How does a small protein grip a surface that is part grease, part charge and part bare backbone? That is the problem at this site on an FAD-binding FR-type domain-containing protein from a Spirochaetales bacterium, where strands bearing leucines, arginines and an aspartate lie beside a glycine-rich loop. Every structure and binding effect here is computed, and none is measured.

The target: MQGYELIQPRRVLGVQPWGPSAFVMRFERRGLRFRAGTHVDVGLPGGLTRPYSLFSGEQDEIAEILVRLVPGGAVSSRLARLKEGDLVLVKPPRGGFTLRHREQKDRLVLVATGTGIAPFRSFVRTVPELPYLLVHGVRSLDEDFGADFEANQERVLCLSSAEGRQPVATEKFSKHCRIVPGRVTQWLDQAELHIDRDRFYLCGNSAMLREATEILARRGVPLERIHRENSAT

The starting binder, an 80-residue minibinder: MTKEEAKARIREWFRRGHEDPTASEASDALWFALADAGEENPEVAELVSDVLALLYHDPREGPMSKEERDRRIAELLADD

Computed backbone of the complex, before any changes:
Amino acid sequence: MQGYELIQPRRVLGVQPWGPSAFVMRFERRGLRFRAGTHVDVGLPGGLTRPYSLFSGEQDEIAEILVRLVPGGAVSSRLARLKEGDLVLVKPPRGGFTLRHREQKDRLVLVATGTGIAPFRSFVRTVPELPYLLVHGVRSLDEDFGADFEANQERVLCLSSAEGRQPVATEKFSKHCRIVPGRVTQWLDQAELHIDRDRFYLCGNSAMLREATEILARRGVPLERIHRENSAT
Amino acid sequence: MTKEEAKARIREWFRRGHEDPTASEASDALWFALADAGEENPEVAELVSDVLALLYHDPREGPMSKEERDRRIAELLADD
């Protein structure tokens, strides 16, 4: 527990671009303790802080965050230029969007838009033995941040740029990834769900959270099995 | 490192005109050394955290003038 609630200097271990719109920043853990799904505030000297969900698992040796590159954004632009050995300041983890009921072996249904996928990577790295289905909505393929998830579990990539187009077939983008046109909520409305075993985690923009919650409730999912977080950054 | 030694090193760093722990290799080295010391001395860890909280104060969490920030840092670094 020592140091886990203190601001500490941490060494950057790397910054790796992920397409034109995002990057992963890696930094030394130095005893940082967190629950999967929480976020850390990262700040500039004399400036603003921004929250970033931890992208790494609770037991990973290296801490990671997924950062959306915001044109003209003071924090994201500075973080993008950091190099190995640079110092970054990370405030203690916070937030209540955490992985629940780990012992019950529910299937995780992880529904994300954009960088809302970040806490879900932390979930699946924390409890790799739990089955999951990742449903990720993005505008285009260069935003497929789910590509580095464990390849032996199913994921669905919903391309909103293809909304309204009839799929020639549900294309199998990789062994365990399907690409479908439209929004995650359109997929959820039609999907085969296992209400007794599925636990839903939703992270993304407000419209998706509202619409997905309504769909799941209408389909009989109890509210205590639906967990939500807005990915406002 | 004792808490008083940490205060002295931080005071000297400020006296030299620094305000950004990330601005140079010398600043990085100081603040990493303070972090290392804090792993073995909780008083140093708390001091470092308190100073950094002021240096990285987010104005959206409430206003703090540079004068007030500097005064509060000086209080943290004062001799006991």

Each mutant is compared with the working design, the best so far, which begins as this sequence.

Is the binder worse with glutamates in place of Ala26 and Ala74, and phenylalanine in place of Tyr56? No, it is predicted to bind about the same, and the edits are dropped. Neither glutamate settles against the target. Loop residue Phe56 keeps tyrosine's contacts with the target's Gly43, Leu44, Pro45 and Leu89, so the hydroxyl seems dispensable.

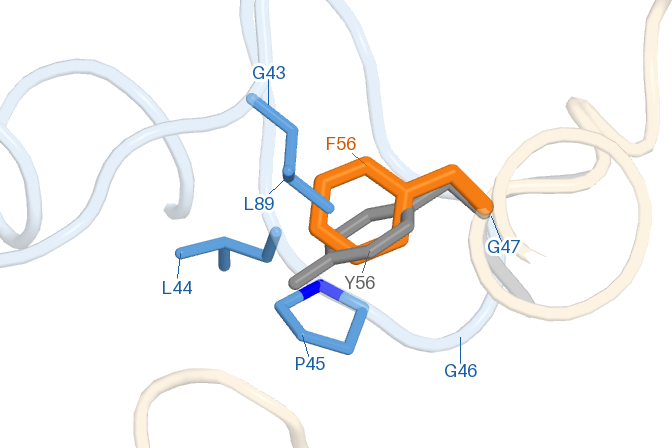
Phenylalanine replacing Tyr56 near the target's Pro45 and Leu89, with the old side chain gray, the new one orange and the target blue. Dashes in these pictures mark polar contacts in a single prediction; the text follows the consensus of the predictions, so the two can differ.

Does arginine in place of Leu55 tighten binding? No, predicted binding is far weaker. Leu55, in helix 3, makes a backbone hydrogen bond with the target's Gly46, while the mutant cannot be placed reliably. Arginine has the same backbone, so its length or charge may be the trouble.

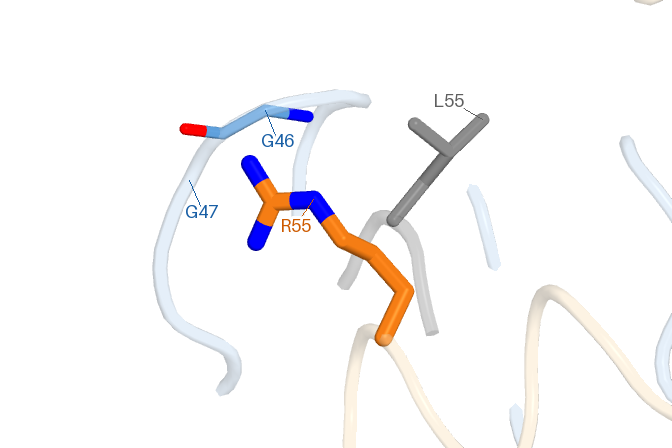
Arginine replacing Leu55, beside the target's Gly46 and Gly47.

What would you expect from tyrosine in place of Ala35? A predicted decline, with an uncertain binding position. Ala35, in helix 2, rests against the target's Pro9, probably leaving too little room for a ring.

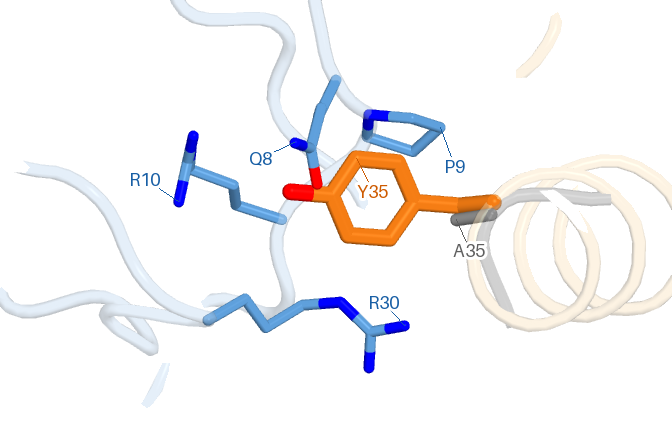
Tyrosine replacing Ala35, overlaid on the earlier pose near the target's Pro9 and Arg30.

Does binding suffer with alanine in place of Glu19 and glycine in place of Phe32? Yes, badly, in the prediction, and no convincing complex forms. Loop residue Glu19 only grazes the target's Pro45, whereas Phe32, in helix 2, covers its Pro9, Arg10, Arg11 and Leu87. Losing the ring is the likelier cause, though the edits come together.

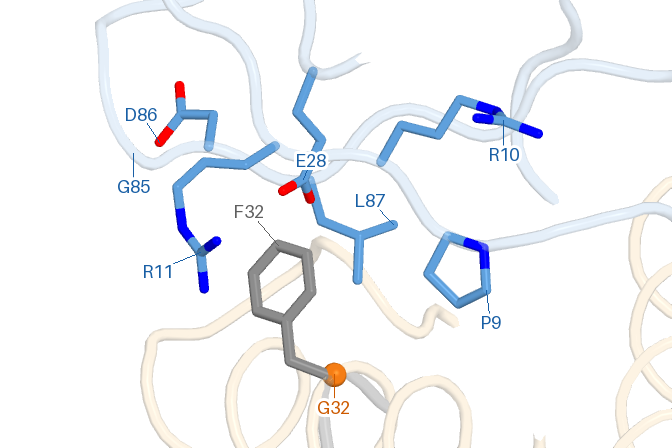
Glycine replacing Phe32, overlaid on the earlier pose near the target's Arg11 and Leu87.

Is binding tighter with serine in place of Phe32 and leucine in place of Ser49? No, it is computed to be far weaker, with no dependable pose. Besides losing the ring, this mutant gives up a helix 3 serine that touches the target's Leu6 and hydrogen-bonds to its Ile7 backbone. Either loss could matter.

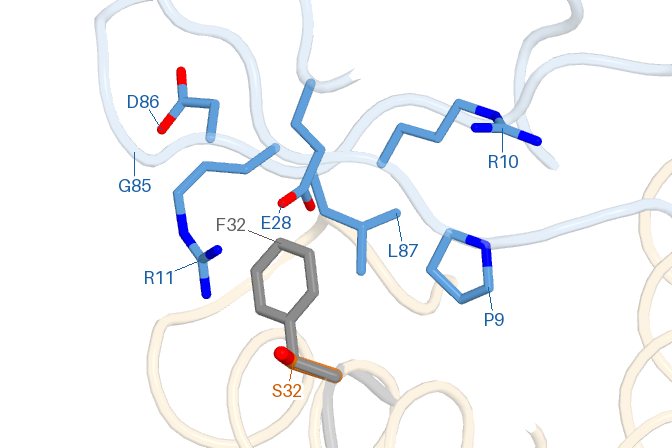
Serine replacing Phe32, overlaid on the earlier pose near the target's Pro9 and Leu87.

What happens with phenylalanine in place of Trp31? Essentially no predicted change, so tryptophan stays. Both rings reach from helix 2 to the target's Pro9, and the smaller appears sufficient.

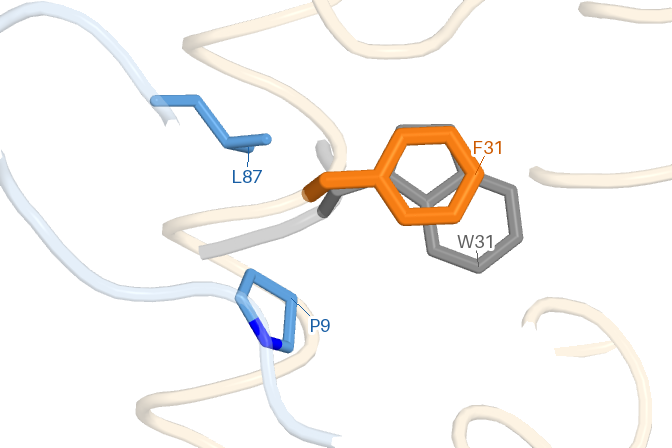
Phenylalanine replacing Trp31, beside the target's Pro9 and Leu87.

Is the binder worse with methionine in place of Pro21, leucine in place of Phe32 and aspartate in place of Glu61? Yes, it is predicted to be far worse, and its placement is unclear. In the loops, Pro21 only brushes the target and Glu61 sits near the target's like-charged Asp41. Leucine may be a poor stand-in for a flat ring, but the blame cannot be assigned.

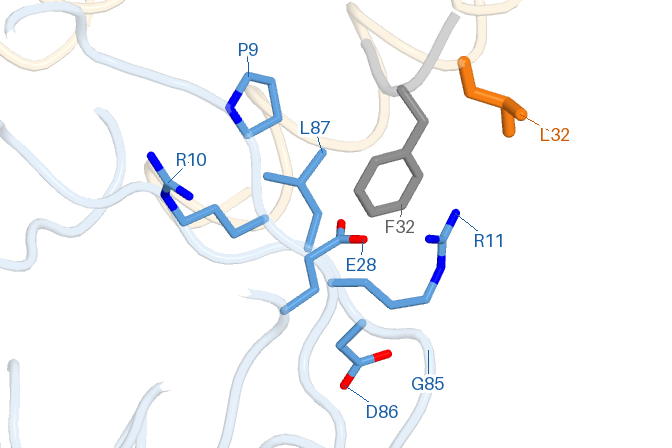
Leucine replacing Phe32, overlaid on the earlier pose near the target's Arg11 and Leu87.

Does glutamine in place of Phe32 bind more tightly? No, far less tightly by prediction, with no trustworthy pose. This edit stands alone, and it suggests that a polar amide cannot match the ring's cover of the target's proline, leucine and arginine stems.

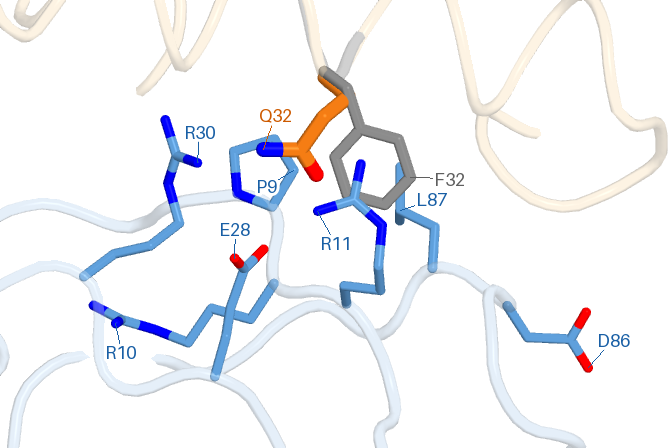
Glutamine replacing Phe32, overlaid on the earlier pose near the target's Arg10, Arg11 and Leu87.

What would you anticipate from aspartate in place of Glu39, serine in place of Ala53 and tryptophan in place of Tyr56? A computed decline, with the binding position in doubt. Ala53 hardly meets the target. The shorter acid might strain helix 2's salt bridge to the target's Arg30, or tryptophan might crowd the target's loop.

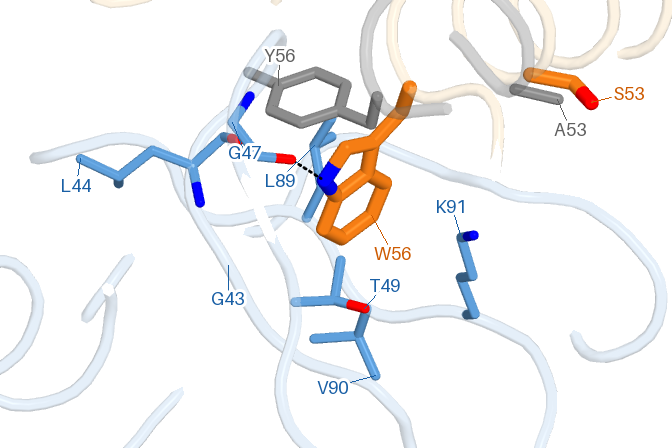
Tryptophan replacing Tyr56 and serine replacing Ala53, near the target's Leu44, Leu89 and Lys91.

Does binding worsen with glutamate in place of Ala29, glutamine in place of Leu55 and leucine in place of Tyr56? No, predicted binding improves, and this becomes the working design. Glu29, in helix 2, has no stable partner here, and Gln55 keeps the backbone bond to the target's Gly46. Leu56 trades the target's Leu44 and Pro45 for Thr49 and Lys91, while the binder's His57 now pairs backbones with the target's Gly47 and touches its Leu48. The loops may fit together better, though no single edit can claim the credit.

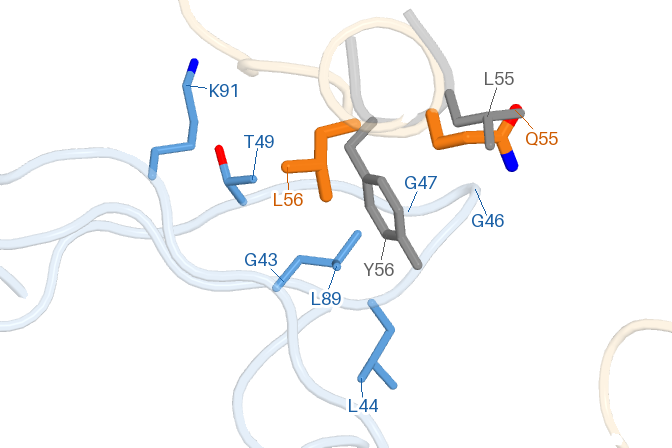
Leucine replacing Tyr56 and glutamine replacing Leu55, near the target's Gly46, Thr49 and Leu89.

Does arginine in place of Asp28 strengthen the grip? Yes, greatly, in the prediction, and it is carried forward. Asp28, in helix 2, holds a negative charge near the target's Asp86. Arginine forms a salt bridge there, hydrogen-bonds to the target's Gly85 backbone and still lies against its Leu87. Turning repulsion into attraction probably explains the gain.

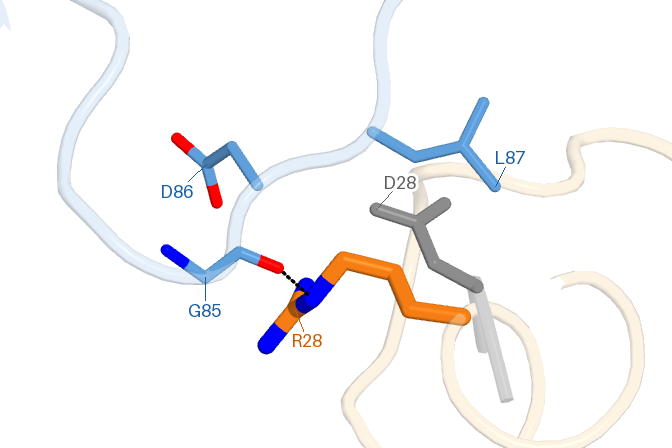
Arginine replacing Asp28, beside the target's Gly85, Asp86 and Leu87.

What would valine in place of Ser49 and phenylalanine in place of Leu56 do? Bring a steep predicted decline, with no reliable complex. Valine lacks the hydroxyl to bond with the target's Ile7 backbone. Phenylalanine was tolerated at 56 in the starting design, which points toward the lost serine, although the loop contacts have since shifted.

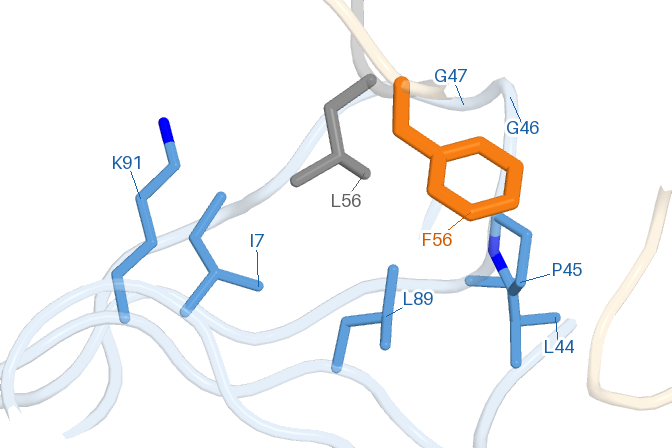
Phenylalanine replacing Leu56, near the target's Pro45, Leu89 and Lys91.

Is the binder worse with glutamine in place of Phe32 and methionine in place of His57? Yes, it is modelled to bind worse. Gln32 reaches the target's Gly85 backbone but loses its Arg10, and Met57 gives up the backbone pairing with its Gly47 and the contact with its Leu48. Both edits could contribute.

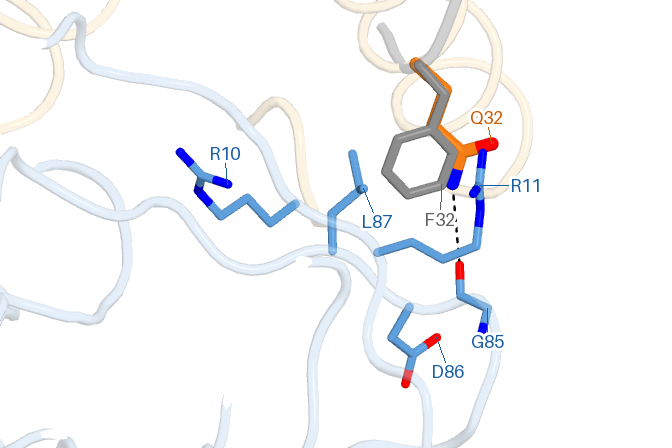
Glutamine replacing Phe32, near the target's Arg11, Gly85 and Leu87.

Is binding tighter with phenylalanine in place of Trp31 and threonine in place of His57? Yes, it is predicted to be tighter, and both edits join the working design. Either ring at 31 now only skims the target. Thr57 keeps histidine's contacts and adds a hydrogen bond to the target's Gly47 backbone, making it the likelier, though unproven, source of the gain.

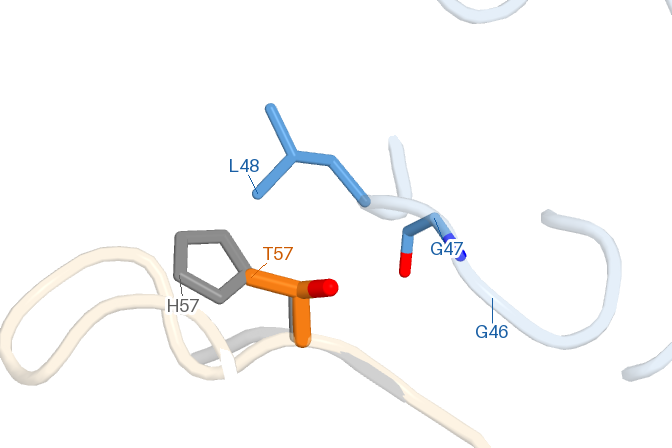
Threonine replacing His57, beside the target's Gly46, Gly47 and Leu48.

What would you expect from leucines in place of Ile10, Glu39 and Val48? Essentially no predicted change, and none is kept. Position 10, in helix 1, stays off the interface. The binder loses Glu39's salt bridge to the target's Arg30, while its new Leu48, in helix 3, settles onto the target's Pro9. These effects may cancel, or both may be small.

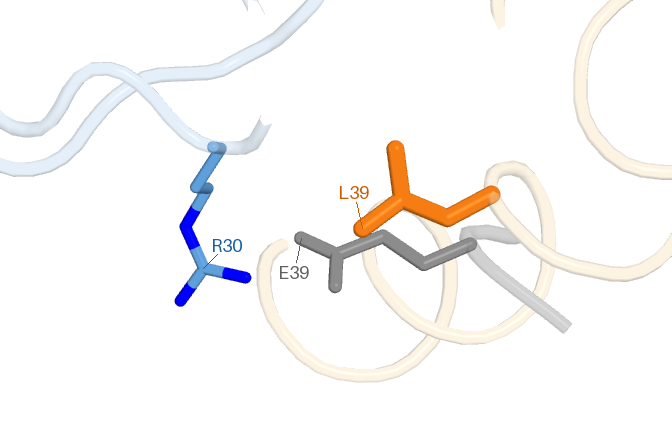
Leucine replacing Glu39, beside the target's Arg30.

Does binding suffer with leucine in place of Gln55? Yes, the predicted loss is large, although this restores the starting residue. The backbone bond to the target's Gly46 survives, but contact with its Pro45 goes. The binder's Arg28, Glu29 and Thr57 also lose their respective holds on the target's Gly85, Arg11 and Leu48. Glutamine may help seat the whole interface, though the contacts do not show how.

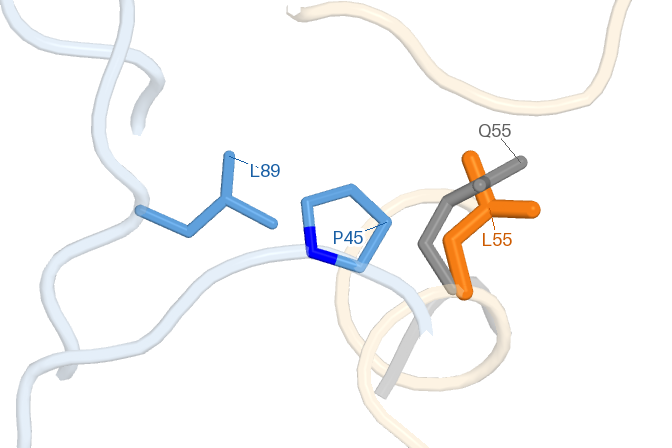
Leucine replacing Gln55, near the target's Pro45 and Leu89.

The best design overall carries Arg28, Glu29, Phe31, Gln55, Leu56 and Thr57, and is predicted to bind far better than the start: MTKEEAKARIREWFRRGHEDPTASEASRELFFALADAGEENPEVAELVSDVLALQLTDPREGPMSKEERDRRIAELLADD

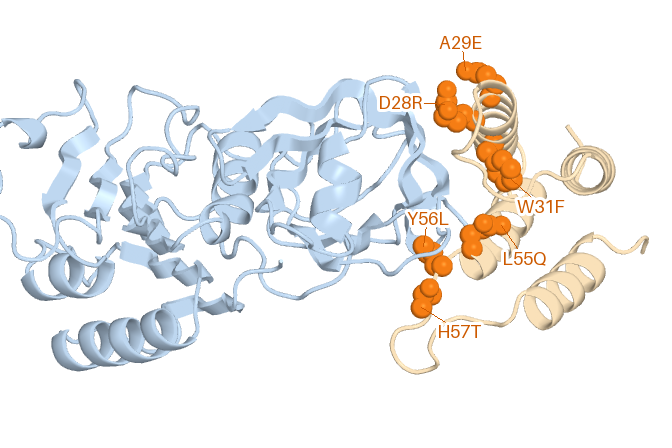
The final complex, with the target pale blue, the binder pale orange and changed side chains as orange spheres.

So what does this target want? On the binder's helix 2, the predictions favor phenylalanine at 32 over the target's Arg10, Arg11 and Leu87, a small residue at 35 against its Pro9, and arginine at 28 facing its Asp86. Binder acids at 29, 36 and 39 meet the target's Arg11 and Arg30, though Glu39 appears negotiable.

Further along the binder, they favor serine at 49 for the target's Ile7 backbone, then glutamine, leucine and threonine at 55 to 57 along its glycine-rich loop. They argue against an acid at 28, bulk at 35, arginine or leucine at 55 and, more tentatively, a greasy residue at 49. Every mutant that gives up Phe32 is predicted to bind worse.